Side-chain choices for a minibinder against a Bacillaceae methyltransferase domain

The target is a methyltransferase domain-containing protein from Bacillaceae, and the sequence used here may be just one domain of it.

Target sequence: MQYTHFIIEDIPFEDNHFDIIIASHMLYHVSNRKKALSEVERVLKPGGTFYCSAIGQNHLKEFGELLKRFDPNLDFPSAREHALNFGVENGAEQLQSYFNDIVYKNFPGGLNITDEKAIVDYLLSSNAGLNKILVNETLTEFLRFLTSEKEANNGVIHITKSTGLFESRSFGL

The site combines a beta strand, neighbouring loops and a nonpolar patch on the adjacent sheet. The starting design is a 78-residue minibinder.

Starting sequence: MEEESKEELKEKAKELEEKMEKIEDEPPDSFEGQIEEYIILLIQLLEVLDRLYGIGPDIYLFKNKPSFKEVIKEVKKQ

Binder residues 58 to 62 form a strand that pairs with the target's backbone between Asp19 and Ser24, while the binder's second helix lies against the target's Tyr51, Phe107 and Leu165. Every structure and every change in binding described here is a computational prediction, not an experimental observation. Each trial modifies the working design, meaning the best one so far, and is compared with it.

The first trial puts glutamine in place of the binder's Glu47 and phenylalanine in place of its Tyr60, and the ranking is about the same. Gln47 rests against the target's His25 as the glutamate did, and Phe60 keeps both the backbone hydrogen bond and the packing with the target's Ile22. Both mutations preserve size and shape, which suggests that neither the charge nor the hydroxyl is essential here. Neither is kept.

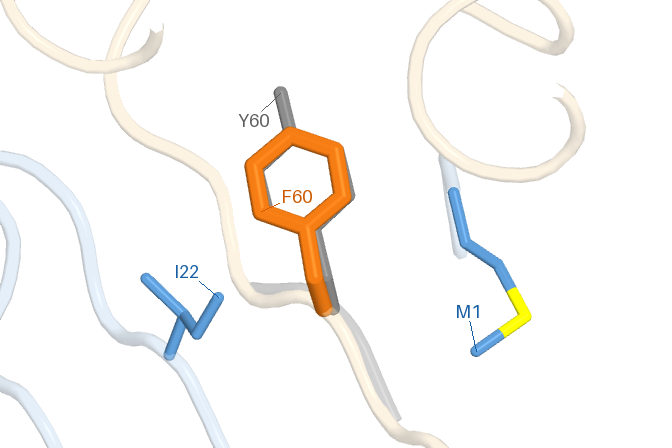
Phenylalanine in place of Tyr60 beside the target's Met1 and Ile22, with the old side chain gray, the new one orange and target residues blue. In every panel, a dashed line is a polar contact in that particular model; the text counts only contacts that most of the models share.

With valine in place of Ile35 and glutamate in place of Ile40, both on the binder's second helix, the design ranks about level. Ile35 only grazes the target's Ile20 and Tyr51, whereas Ile40 lies against the target's Phe107, an unpromising neighbour for a carboxylate. The model cannot place this variant with confidence, so the tie is weak evidence of tolerance. Both isoleucines stay.

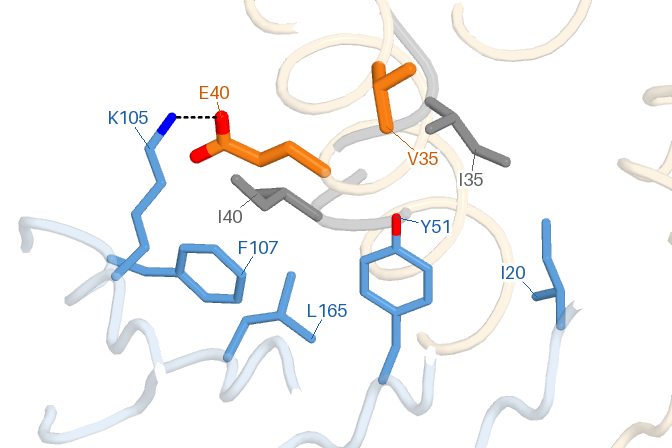
Glutamate in place of Ile40 and valine in place of Ile35, with the target's Ile20, Tyr51, Phe107 and Leu165.

Threonine in place of the binder's Ser5, together with valine in place of its Ile59, leaves predicted affinity essentially unchanged. Position 5 has no lasting contact in either form. On the strand, Val59 still meets the target's Phe6, Ile8 and Met26 but no longer reaches Ile21, while binder Ile40 picks up the target's Lys105. A shorter branched side chain seems acceptable in this nonpolar pocket, but the starting design remains the working design.

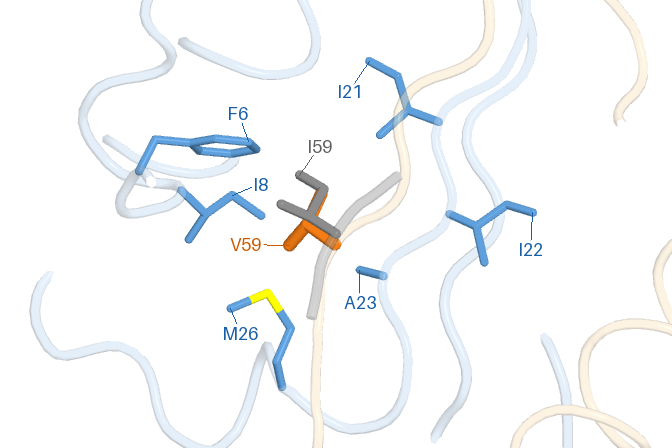
Valine in place of Ile59 among the target's Phe6, Ile8, Ile21 and Met26.

Valine in place of the binder's Ile39 is predicted to bind far better. This second-helix residue touches the target's Ile22, Tyr51 and Leu165 both before and after, and binder Pro66 gains a contact with the target's Ile20. Removing one carbon may let the helix settle more comfortably on the sheet, although the contacts alone do not explain so large a gain. The Val39 variant becomes the working design.

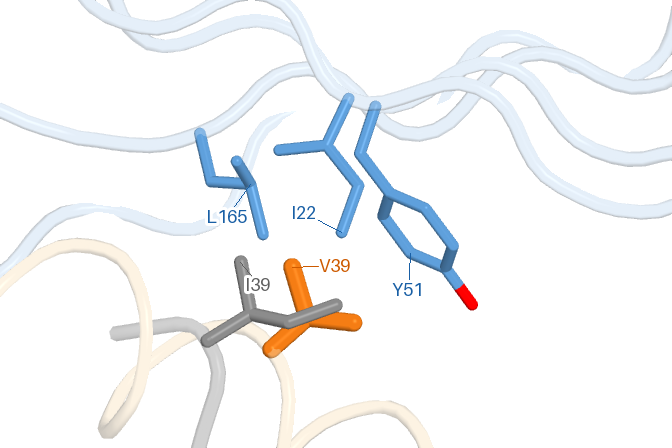
Valine in place of Ile39, with the target's Ile22, Tyr51 and Leu165.

When aspartate goes in place of the binder's Glu47, the modelled interface deteriorates sharply. In the working design the glutamate forms a hydrogen bond to the target's His25, which the shorter aspartate hardly reaches. Since glutamine was tolerated earlier, length probably matters more than charge, and aspartate also suits a helix less well. Glu47 is retained.

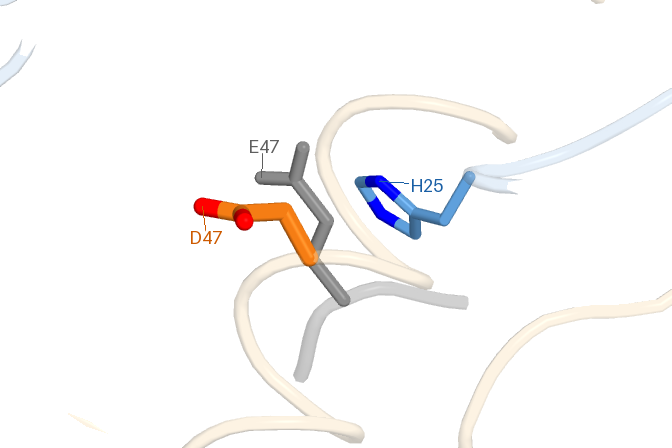
Aspartate in place of Glu47 beside the target's His25.

The next trial has leucine in place of the binder's Val39 and lysine in place of its Leu61, and it ranks far worse. Val39 sits on the target's Ile22, Tyr51 and Leu165, and Leu61 nestles among the target's Phe6, Phe13, Phe18 and Ile21. The variant has no reliable pose. Burying a charge in that aromatic cluster is a plausible cause, but added bulk at position 39 could contribute too. Both mutations are dropped.

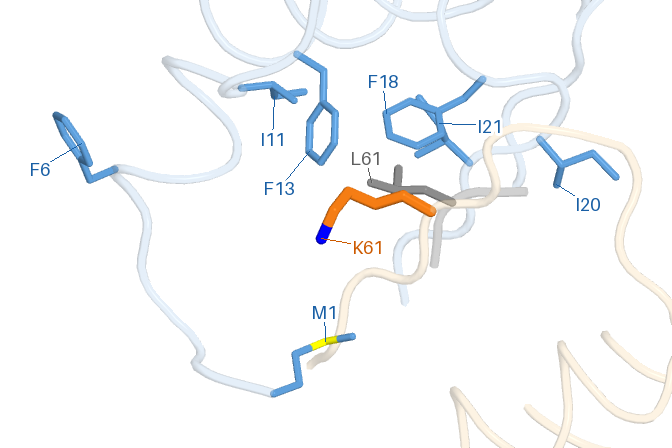
Lysine in place of Leu61, with the target's Phe6, Phe13, Phe18 and Ile21.

Glutamate in place of the binder's Ile59 makes the design much less likely to bind, by the model. The isoleucine fills the space between the target's Phe6, Ile8, Ile21 and Met26, and with glutamate no dependable binding arrangement emerges. A carboxylate there would presumably give up its water without finding a polar partner. Ile59 stays.

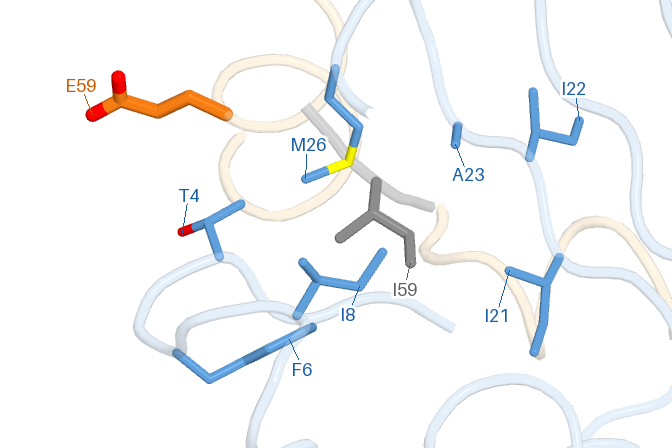
Glutamate in place of Ile59, laid onto the earlier design's pose, with the target's Phe6, Ile8, Ile21 and Met26.

Lysine in place of Val71, on the binder's third helix, makes little difference to the ranking. Neither side chain holds a steady contact with the target, which probably explains why a charge is harmless here. Binder Leu42 gains a contact with the target's Ile22, to no evident benefit, and the working design is unchanged.

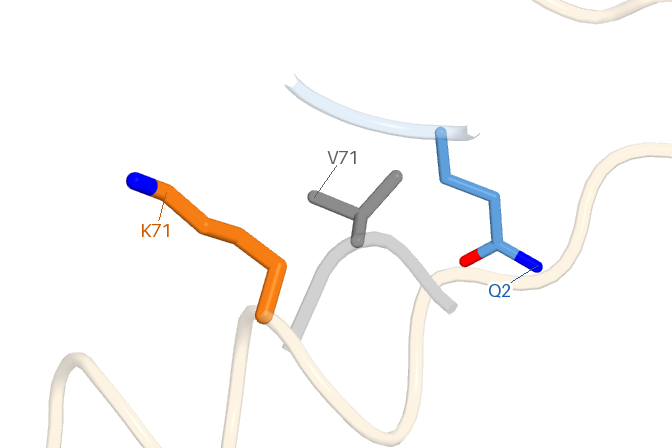
Lysine in place of Val71, with the target's Gln2.

With leucine in place of the binder's Asp58 and tyrosine in place of its Phe62, predicted affinity decreases steeply. Leu58 keeps the backbone hydrogen bond to the target's Ser24 and adds a contact with its Thr4. Tyr62, like the phenylalanine, pairs with the target's Asp19 and Ile20 and lies against its Ile20 and Ile22. These contacts do not account for the loss, nor can it be assigned to either mutation. The pair is discarded.

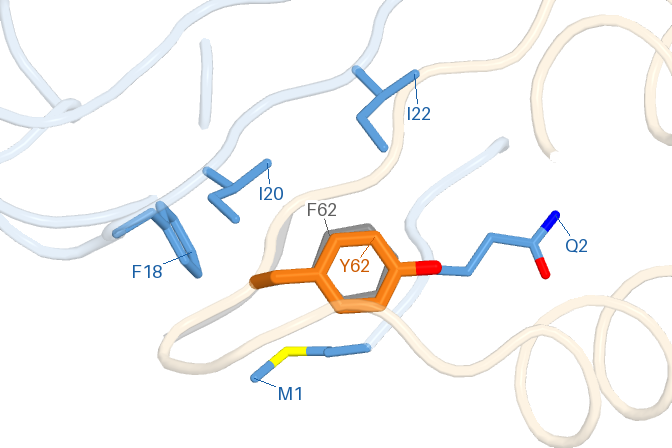
Tyrosine in place of Phe62, with the target's Met1, Phe18, Ile20 and Ile22.

A variant with tryptophan in place of the binder's Tyr60 and glutamine in place of its Val71 is predicted to bind far worse. Trp60 keeps the backbone bond to the target's Ile22 but loses the tyrosine's contact with the target's Gln2, while Gln71 newly touches the target's Tyr3. Because position 71 accepted lysine, the bulky indole is the likelier cause, though this trial does not isolate it. Neither mutation is carried forward.

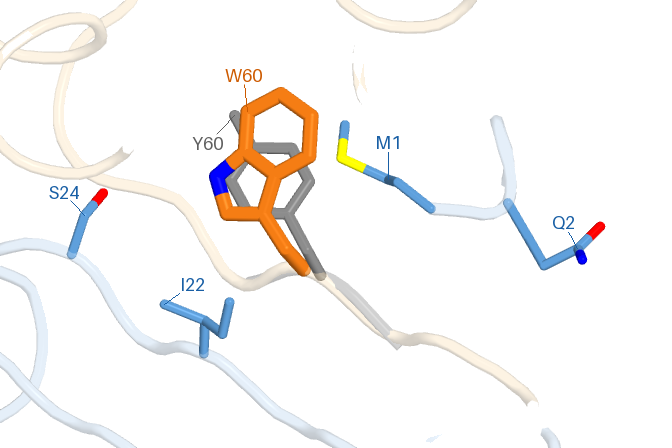
Tryptophan in place of Tyr60, with the target's Met1, Gln2, Ile22 and Ser24.

Leucine in place of the binder's Val39, combined with proline in place of its Leu61, ranks much worse. The model finds no trustworthy pose, so neither the helix contacts around the target's Tyr51 nor the strand contacts around its Phe13 can be confirmed. Proline lacks an amide hydrogen and restricts the backbone, so it may distort the pairing strand, but the effect of Leu39 cannot be separated out. The working design stands.

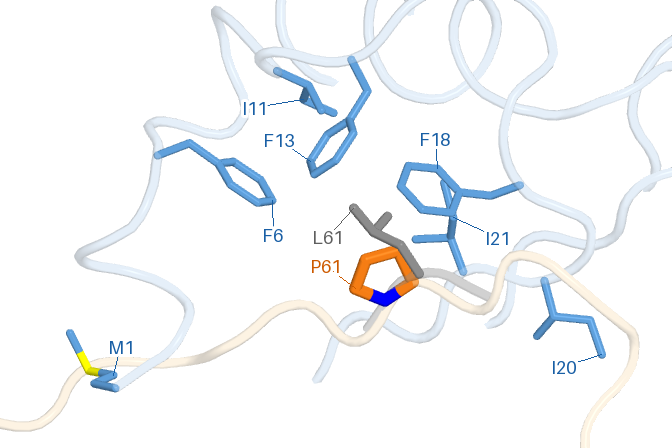
Proline in place of Leu61, with the target's Phe6, Phe13, Phe18 and Ile21.

The modelled interface deteriorates greatly with methionine in place of the binder's Ile59. Methionine still meets the target's Ile8, Ile21 and Met26, but trades its Phe6 for its Ile11. Elsewhere, binder Glu47 loses its hydrogen bond to the target's His25, and binder Glu32 gains a salt bridge with the target's Arg169. Taken with the valine and glutamate results, this suggests that position 59 needs a side chain that is both nonpolar and beta-branched, a shape well suited to strands. Isoleucine is kept.

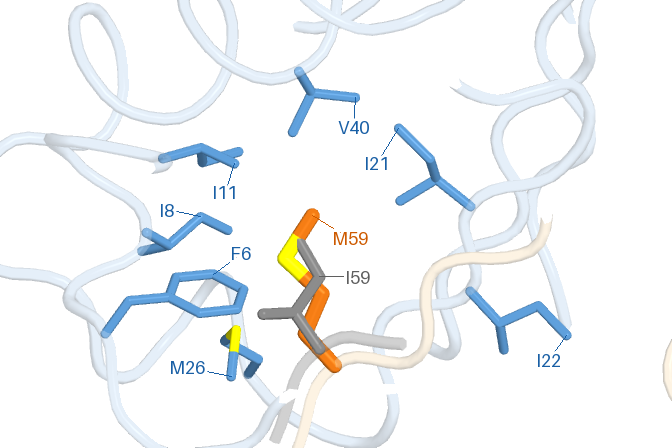
Methionine in place of Ile59, with the target's Phe6, Ile8, Ile11, Ile21 and Met26.

With phenylalanine in place of the binder's Glu3, predicted affinity increases. The glutamate, in the loop at the start of the chain, has no stable partner, whereas the ring lodges among the target's Phe63, Leu111, Ile113 and Tyr122. Covering this separate hydrophobic pocket apparently outweighs the loss of binder Val39's contact with the target's Leu165 and of binder Glu47's hydrogen bond to the target's His25. That bond is evidently not indispensable. Phe3 joins Val39 in the working design.

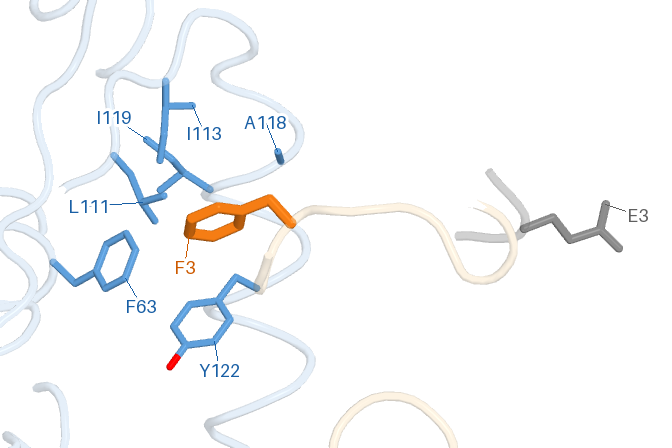
Phenylalanine in place of Glu3, with the old binder laid onto the new pose and the target's Phe63, Leu111, Ile113 and Tyr122.

On this background, leucine in place of the binder's Val39 and proline in place of its Leu61 leave the design far less likely to bind, by the model. This time there is a pose to read. Leu39 touches the target's Ile22 and Tyr51 just as valine does, while Pro61 keeps the target's Phe6 and Phe18 but loses its Phe13 and Ile21. Binder Ile35 and Pro66 also lose the target's Ile20. The underfilled aromatic pocket points toward proline, without clearing leucine, and both are set aside.

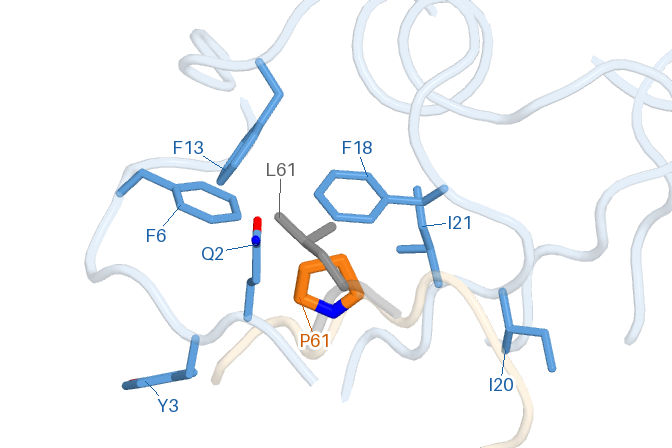
Proline in place of Leu61, shown with the target's Tyr3, Phe6, Phe13, Phe18 and Ile21.

Methionine in place of the binder's Leu61, along with tyrosine in place of its Lys63, is predicted to bind better. Met61 keeps all the leucine's partners and extends to the target's Ile11. Tyr63, in the loop after the strand, preserves the lysine's packing and hydrogen bond with the target's His17 and adds the target's Gln2 and Phe18. Binder Ile43 now reaches the target's Ser24 and binder Glu47 regains its bond to the target's His25, while binder Pro57 and Pro66 lose the target's His25 and Ile20, respectively. Fuller packing may explain the gain, but neither mutation can be credited alone. Both enter the working design.

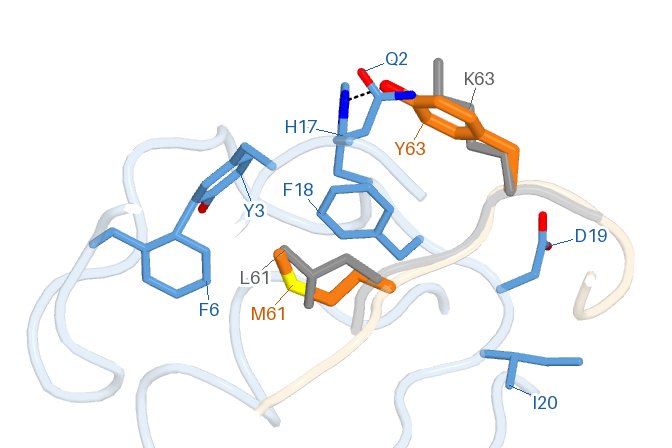
Methionine in place of Leu61 and tyrosine in place of Lys63, with the target's Gln2, Phe6, His17 and Phe18.

Alanine in place of the binder's Pro57 ranks far worse. Just ahead of the strand, the proline ring leans on the target's Met26 and His29, whereas alanine makes no persistent contact. Proline probably supplies both a packing surface and a rigid entry into the strand, and binder Val39 regaining the target's Leu165 does not compensate. Pro57 remains.

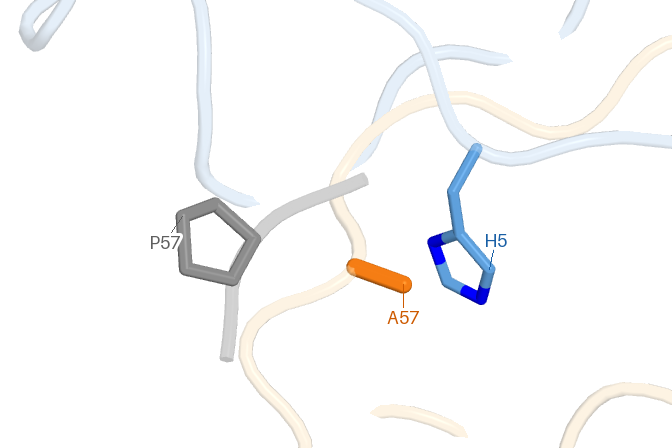
Alanine in place of Pro57, with the old binder laid onto the new pose and the target's His5.

Predicted affinity decreases substantially with leucine in place of the binder's Tyr60. The tyrosine touches the target's Met1 and makes a backbone bond to its Ile22, but the pose shifts and leucine meets the target's Ile8 and Ala23 instead. Binder Pro57 moves from the target's Met26 and His29 to its Ser24 and His25, binder Phe3 loses the target's Phe63, and binder Val39 regains the target's Leu165. Given the phenylalanine and tryptophan variants, a single aromatic ring may be what holds this strand in register. Tyr60 is retained.

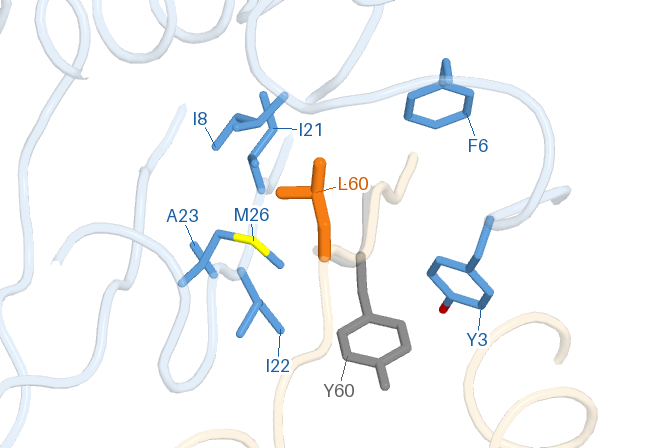
Leucine in place of Tyr60, with the target's Ile8, Ile21, Ile22 and Ala23.

Glycine in place of the binder's Asn64 is predicted to bind about equally well. This loop residue bonds to the target's Asp19 through its backbone, which glycine can do too, so the side chain seems dispensable. Binder Tyr60 and Glu74 lose the target's Met1 at little apparent cost. The mutation is not adopted.

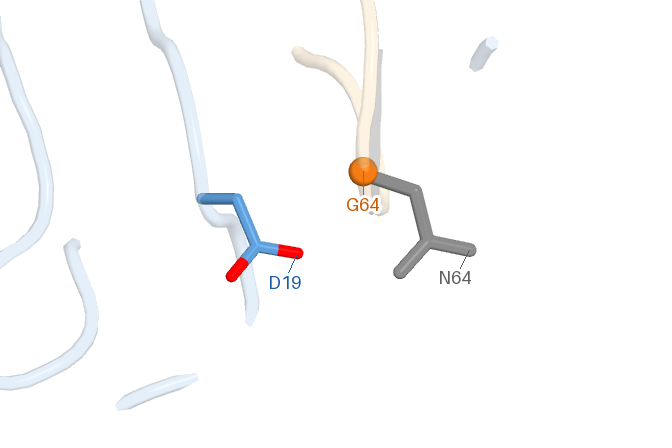
Glycine in place of Asn64 beside the target's Asp19.

The best design overall carries Phe3, Val39, Met61 and Tyr63. It ranks far better than the starting design, and the model is confident in its interface.

Final sequence: MEFESKEELKEKAKELEEKMEKIEDEPPDSFEGQIEEYVILLIQLLEVLDRLYGIGPDIYMFYNKPSFKEVIKEVKKQ

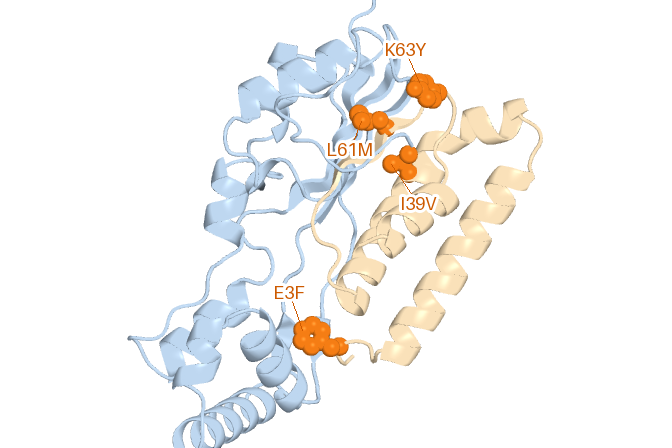
The whole final complex, with the target pale blue, the binder pale orange and the side chains that differ from the start as orange spheres.

For this target, the predictions favor a binder strand paired with the target's Asp19 to Ser24 and preceded by proline at binder position 57. Along that strand they favor isoleucine or valine at 59, tyrosine or phenylalanine at 60, and leucine or methionine at 61 for the target's aromatic cluster. Met61 does best with Tyr63 beside it, although the two were only tested together. On the binder's second helix they favor a compact valine at 39 and a side chain at 47 long enough to reach the target's His25. Phenylalanine at binder position 3 adds a separate anchor beside the target's Tyr122, while binder positions 5, 64 and 71 appear more permissive.

The predictions argue against aspartate at binder position 47, alanine at 57, glutamate or methionine at 59 and leucine at 60. Leucine at 39 or 58, tryptophan at 60, lysine or proline at 61 and tyrosine at 62 also deserve caution, though each lost ground only in company with another mutation.